# Design review: a minibinder for cysteine-rich DPF motif domain-containing protein 1

This site poses a problem of mixed chemistry. A strand offers backbone groups that need hydrogen-bond partners, while nearby loops place aromatic and aliphatic side chains among charged ones. A binder has to cover the oily surface without stranding the polar groups. The target is cysteine-rich DPF motif domain-containing protein 1 from Apocrita, possibly a single domain of it, and the binder has 73 residues. All structures and binding effects here are computed, not measured.

Target sequence: MENNKDDKRDVGGNFECSSCKLYEKFDYKGTKPPFARNILFLEDCYVMKDPFSLPNRGEVLVIGGDCSICNKQICSNCSIFYAKRFCNECLTNNVDKFPVQLITKIINTN

Starting binder: SYDFLMYLNKKGQIVFVDAKGKQITYTIKEAEEFINSLPELAREVFQKGFEYVKKGEAKFIIDKQGNAFLIFN

Folding the sequences together gives this model.
Amino acid sequence: MENNKDDKRDVGGNFECSSCKLYEKFDYKGTKPPFARNILFLEDCYVMKDPFSLPNRGEVLVIGGDCSICNKQICSNCSIFYAKRFCNECLTNNVDKFPVQLITKIINTN
Amino acid sequence: SYDFLMYLNKKGQIVFVDAKGKQITYTIKEAEEFINSLPELAREVFQKGFEYVKKGEAKFIIDKQGNAFLIFN
Repeated sequence: MENNKDDKRDVGGNFECSSCKLYEKFDYKGTKPPFARNILFLEDCYVMKDPFSLPNRGEVLVIGGDCSICNKQICSNCSIFYAKRFCNECLTNNVDKFPVQLITKIINTN
Repeated sequence: SYDFLMYLNKKGQIVFVDAKGKQITYTIKEAEEFINSLPELAREVFQKGFEYVKKGEAKFIIDKQGNAFLIFN
């Protein structure tokens, strides 16, 4: 007999971006969404299953993730991903760790 | 679409493709050296993806929203 009760792991949850306050429900948080077997994310993502997109695509929609430094929830549009996800505040506080071209793009130069 | 794609071609070479579709082809050794030269924050993730790509098991992608993932063949 299984003793695992489970809790809410399979139910998904609510995501709110700490920056723009985007609010979405997610179906899965992690690196291996069960509904997209051929994908492995290289860090945890908040993900929706999209069964209504075109039949041959739209199986996974990434809403965002957690900032790798401050751990706040940040949507894809309010974060920068350079191998790991960072919010803008943590990126600017750690600018010496990033390529200058990335920093220039964030500051909106040319 | 994607901001970065890395895959193994049929000649056993590593192909990097940027967001504009520009390609650079490396030997496996050259690609490894490039990845090992990356800043520390990026190096671990690219090295992990490269281990699958160099064996031909997957493609490594950074999408337009910046998510890094592998798609297995």

Initially, the binder's fifth strand pairs with the target through backbone hydrogen bonds: binder A68 to target L42, L70 to L40, and F72 to N38. Its second helix rests against target L42, Y82, A83, F86 and F98. Each round mutates the incumbent, the best binder so far.

## Round 1: L41I+G66L+F69W

The model estimates that L41I+G66L+F69W diminishes binding. In the incumbent, helical L41 touches target F86 and F98, strand residue G66 grazes target F81, and F69 covers target I39 and F41. The variant cannot be placed reliably, so contacts cannot tell whether the branching or the added bulk is responsible. The starting design stays.

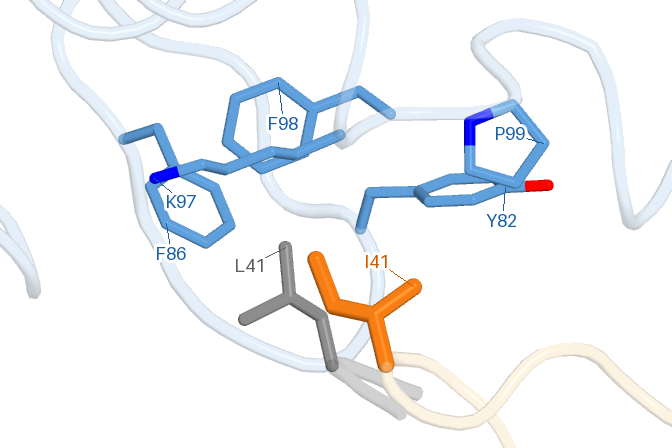
Binder L41I near target F86 and F98, with the old side chain gray, the new one orange and target residues blue. Throughout, dashed lines are the polar contacts of just the one model drawn; a bond that most other predictions lack is treated as absent in the text.

## Round 2: F72Q

Compared with the incumbent, the binder carrying F72Q shows essentially no change in predicted affinity. Glutamine gives up the ring's contact with target L40 but preserves the backbone hydrogen bond to target N38, suggesting that the backbone matters more at this end of the strand. The mutation is not kept.

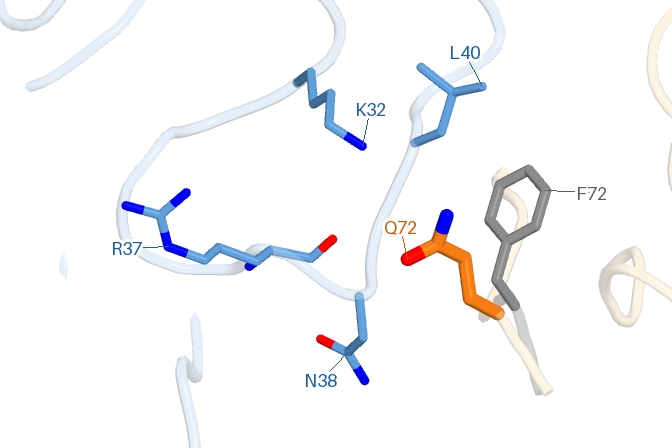
Binder F72Q beside target N38 and L40.

## Round 3: Q65M+F72Y

Benchmarked against the incumbent, Q65M+F72Y ranks about equally for predicted binding. In the loop, methionine adds target N77 to the existing S76 contact. Tyrosine retains the interactions of F72 and also leans on target N38. The pose shifts, however, and binder A68 stops packing against target L42, possibly cancelling the additions. Neither mutation is retained.

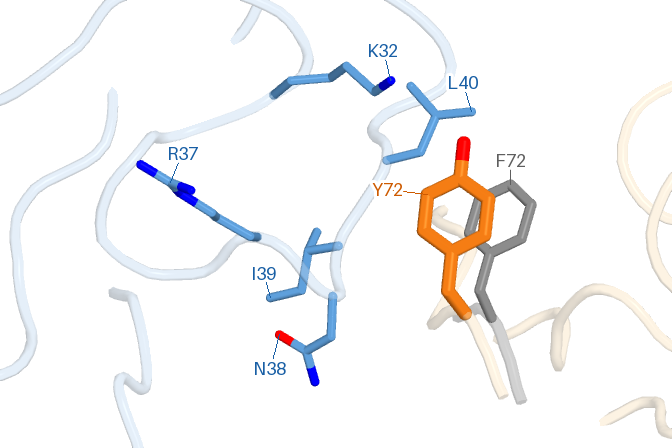
Binder F72Y with target N38, I39 and L40.

## Round 4: P39F

Introduced into the incumbent, P39F produces a predicted gain in binding. The proline, in the loop before the second helix, only brushes target Y82 and K97. Phenylalanine settles against target P99, and covering that nonpolar ring with an aromatic face is a plausible source of the gain. This variant becomes the incumbent.

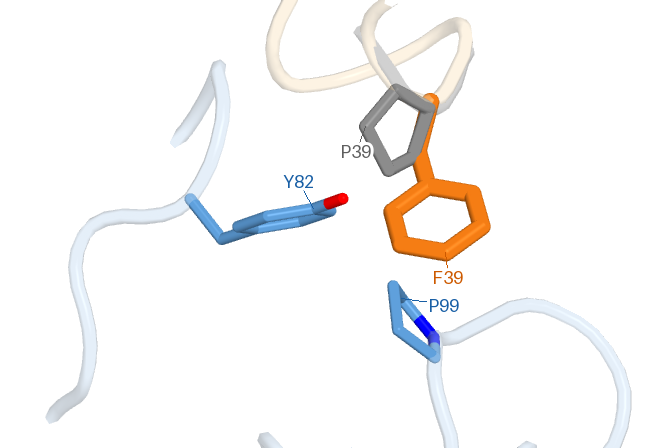
Binder P39F near target Y82 and P99, with the old binder overlaid on the new pose.

## Round 5: I71V+F72E

For I71V+F72E, the computed consequence for complex formation is a loss. Binder I71 had only faint contact with target N38 and I39, while F72 lay on target L40. No dependable pose emerges. Since glutamine was tolerated at 72, either the negative charge or the smaller residue at 71 may be the cause. Both are dropped.

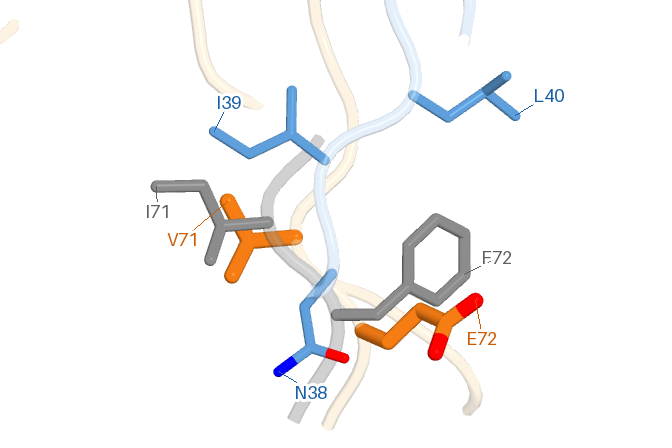
Binder I71V+F72E alongside target N38, I39 and L40.

## Round 6: D18G+L41S+Q65N

The model estimates that D18G+L41S+Q65N sharply diminishes binding. The binding geometry becomes uncertain. Serine removes the oily side chain that met target F98, and asparagine shortens the one that met target S76. Binder D18 had no steady target partner, but glycine could loosen its strand. These effects cannot be separated, and the incumbent stands.

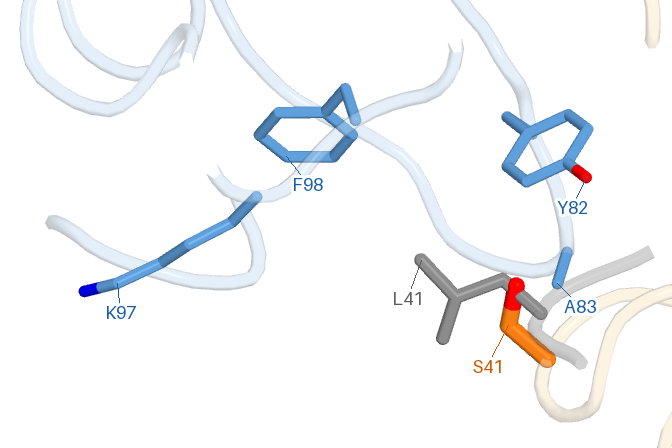
Binder L41S facing target Y82, K97 and F98.

## Round 7: L41F+F69L+L70V

Compared with the incumbent, the binder carrying L41F+F69L+L70V shows a large gain in predicted affinity. Where leucine touched only target F98, binder F41 also reaches target I69, Y82, K84, F86 and K97. Aromatic rings and the hydrocarbon stems of lysines make suitable surroundings for phenylalanine. Binder F39 also gains target Y82, K97 and F98.

On the strand, the smaller L69 and V70 preserve their predecessors' contacts, while binder Q65 leaves target S76 and A68 leaves target F81. The contacts point to position 41, although this round does not isolate it. All three mutations carry forward.

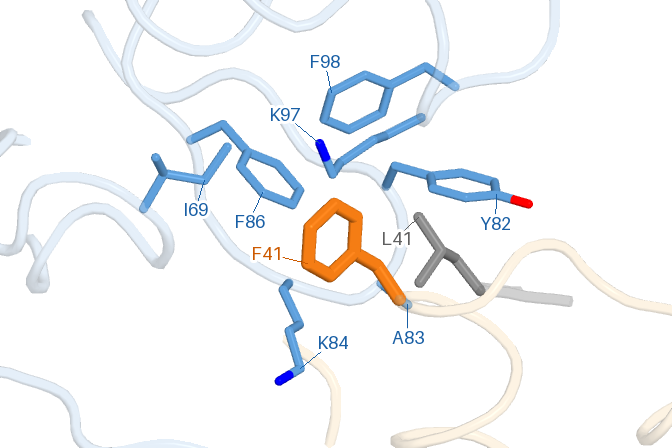
Binder L41F among target I69, Y82, K84, F86, K97 and F98.

## Round 8: F41M+A68E+F72M

Benchmarked against the incumbent, F41M+A68E+F72M ranks far lower for predicted binding. Methionine at 41 touches target A83, F86 and F98 but loses I69, Y82, K84 and K97, and binder F39 gives up its recent gains. Glutamate puts a charge against nonpolar target L42 and F81, while M72 trades packing on target L40 for N38. Both poorer packing and a desolvated charge could contribute. The set is discarded.

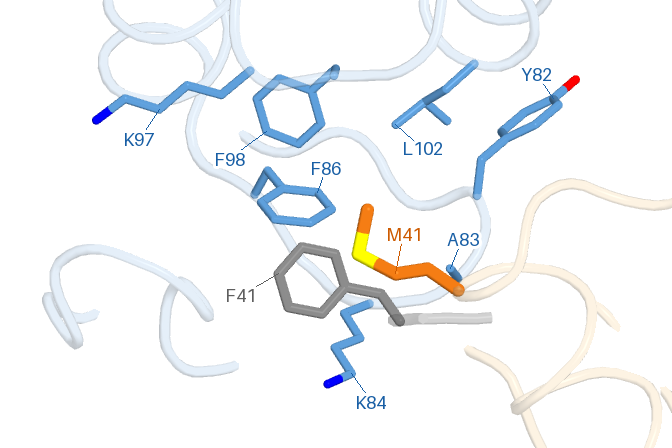
Binder F41M near target A83, F86 and F98.

## Round 9: A42Q+Y52Q+N67R

Introduced into the incumbent, A42Q+Y52Q+N67R produces a steep predicted loss in binding. The glutamines replace helix residues that packed against target Y82 and L40, respectively. Binder N67 hydrogen-bonded to target R85, so arginine there might bring like charges together. Without a trustworthy pose this remains conjecture. The incumbent is unchanged.

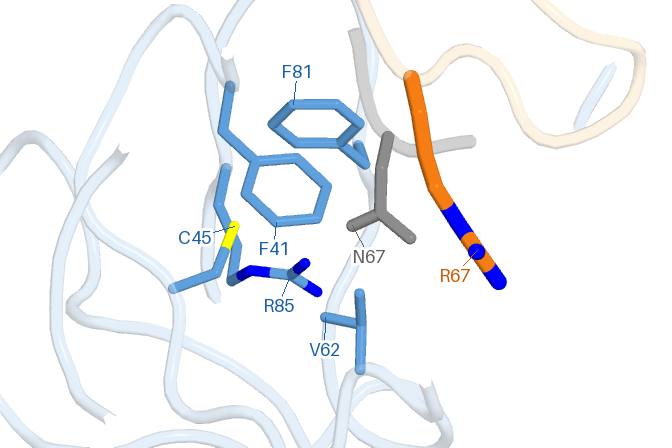
Binder N67R near target V62, F81 and R85.

## Round 10: K48E+G49A

For K48E+G49A, the computed consequence for complex formation is a gain. Position 48 still packs against target L42, position 49 still only skims it, and binder E44 loses a packing contact with target K84. The contacts therefore do not explain the result. Alanine may steady the helix, or glutamate may suit a site bearing basic residues. The pair enters the incumbent.

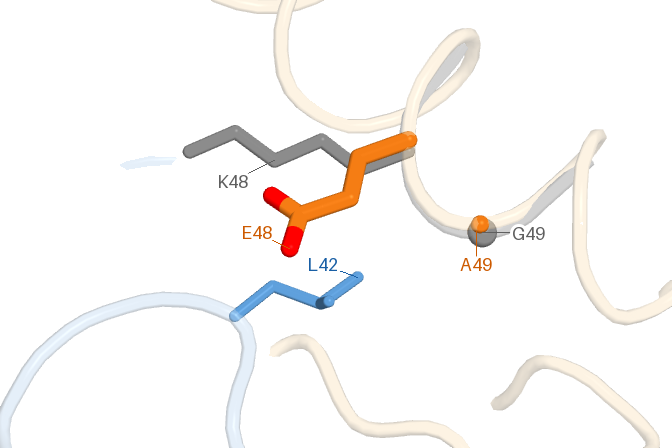
Binder K48E+G49A beside target L42.

## Round 11: F39M+A42V

The model estimates that F39M+A42V greatly diminishes binding. In the incumbent, F39 lies against target Y82, K97, F98 and P99, with a backbone hydrogen bond to Y82. Methionine retains only P99. Valine at 42 moves from target Y82 to A83 and L102, while binder F41 loses target I69 and K97. Losing the ring or crowding the helix could each unseat this cluster. Neither mutation is kept.

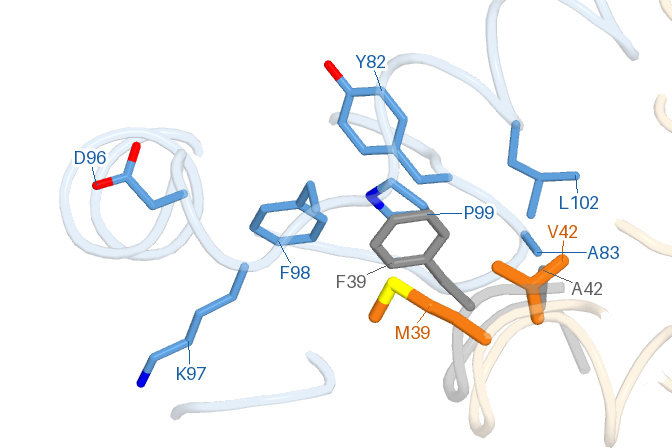
Binder F39M+A42V with target Y82, A83, P99 and L102.

## Round 12: F39L+A68L+F72L

Compared with the incumbent, the binder carrying F39L+A68L+F72L shows a large loss of predicted affinity. L39 keeps target Y82 and P99 but loses K97, F98 and the hydrogen bond. L68 adds target A83, and L72 swaps packing on target L40 for N38. Binder F41 again loses target I69 and K97, suggesting that the two phenylalanines support each other. The incumbent stays.

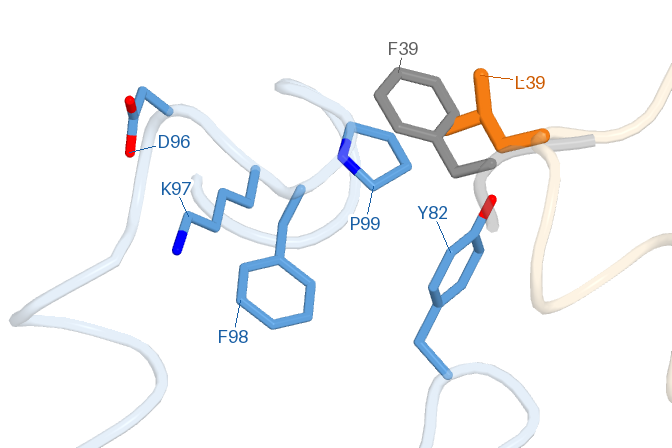
Binder F39L near target Y82, K97, F98 and P99.

## Round 13: F41L+L69K+F72I

Benchmarked against the incumbent, F41L+L69K+F72I ranks far lower for predicted binding. Leucine at 41 reaches only target F86 and F98, and binder F39 loses its hydrogen bond. K69 still covers target I39 and F41 but brings a charge to that oily patch. Both I72 and binder V70 stop packing on target L40. The reduced contact at 41 is a likely contributor, and the set is dropped.

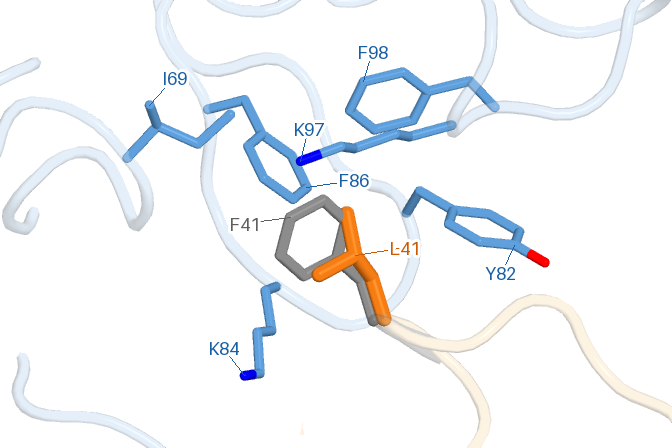
Binder F41L among target I69, K84, F86, K97 and F98.

## Round 14: F41D+F60L

Introduced into the incumbent, F41D+F60L produces a large predicted loss in binding. Aspartate forfeits the ring's contacts and merely grazes target A83, whereas L60, on the fourth strand, still meets target L42. The pose shifts, and binder A42 leaves target Y82. Despite the nearby lysines, the pocket seems to need nonpolar bulk rather than an opposite charge. The incumbent stands.

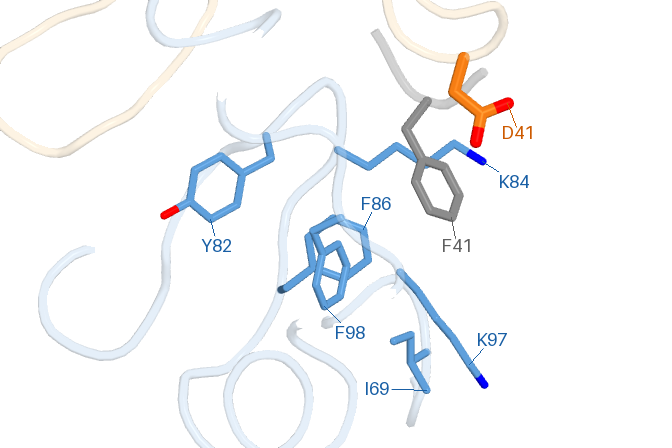
Binder F41D facing target K84, F86, K97 and F98.

## Round 15: L69M+V70A

For L69M+V70A, the computed consequence for complex formation is little or no difference. Methionine covers target I39 and F41 as leucine did. Alanine loses packing on target L40 but keeps the backbone hydrogen bond, and binder I71 picks up target I39. The strand appears to tolerate some nonpolar exchanges while its pairing holds. These are not adopted.

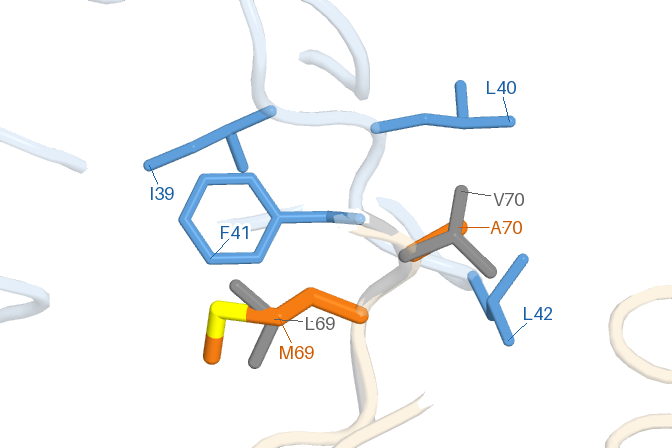
Binder L69M+V70A along target I39, L40, F41 and L42.

## Round 16: A42W+V45I+N67I

The model estimates that A42W+V45I+N67I severely diminishes binding. No pose is convincing, so the causes are speculative. Tryptophan may not fit where alanine met target Y82, and I45 enlarges a residue already against target L42, A83 and K84. The side chain of I67 cannot hydrogen-bond to target R85. None carries forward.

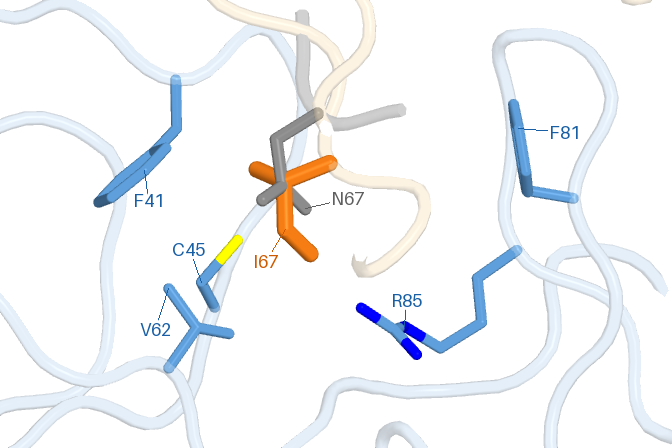
Binder N67I near target V62, F81 and R85.

## Round 17: G66E+I71F+F72Y

Compared with the incumbent, the binder carrying G66E+I71F+F72Y shows a large loss of predicted affinity. E66 reaches target V62, which glycine did not. F71 takes over the backbone bond to target N38 and the packing on L40, leaving Y72 without a steady partner. Binder Q65 and N67 gain contacts, but F39 loses its hydrogen bond and its hold on target K97 and F98. The rearranged strand may pull that loop out of place. The incumbent is retained.

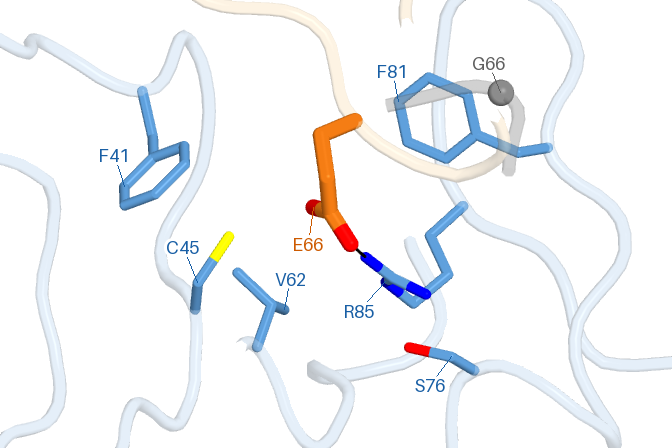
Binder G66E near target V62, F81 and R85, with the old binder overlaid on the new pose.

## The resulting design

The best design is the round 10 variant, which carries P39F+L41F+K48E+G49A+F69L+L70V. Its predicted binding is far better than the starting design's, and its interface is modelled with confidence.

Final binder: SYDFLMYLNKKGQIVFVDAKGKQITYTIKEAEEFINSLFEFAREVFQEAFEYVKKGEAKFIIDKQGNALVIFN

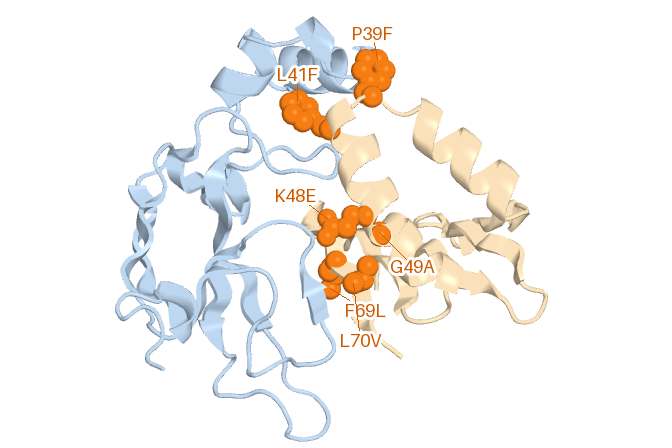
The whole final complex, with the target pale blue, the binder pale orange and side chains that differ from the start as orange spheres.

## What this target wants

The predictions favor phenylalanines at binder positions 39 and 41, covering target Y82, F86, F98, P99 and the neighboring lysines. They also favor intact backbone pairing from binder 68, 70 and 72 to target L42, L40 and N38. Leucine or methionine suits position 69, and a small nonpolar residue suits 70, while 72 accepts glutamine in the starting design.

The favored helix keeps A42 small, lays V45 against target L42 and A83, and includes the E48 and A49 pair. At the margins, binder E44 forms a salt bridge with target K84, and N67 hydrogen-bonds to target R85.

The predictions argue against aliphatic replacements for either key ring, polar residues at 41, larger residues at 42, charges at 68 or 69, and replacing N67. Those changes all come with other mutations, so their individual costs remain uncertain.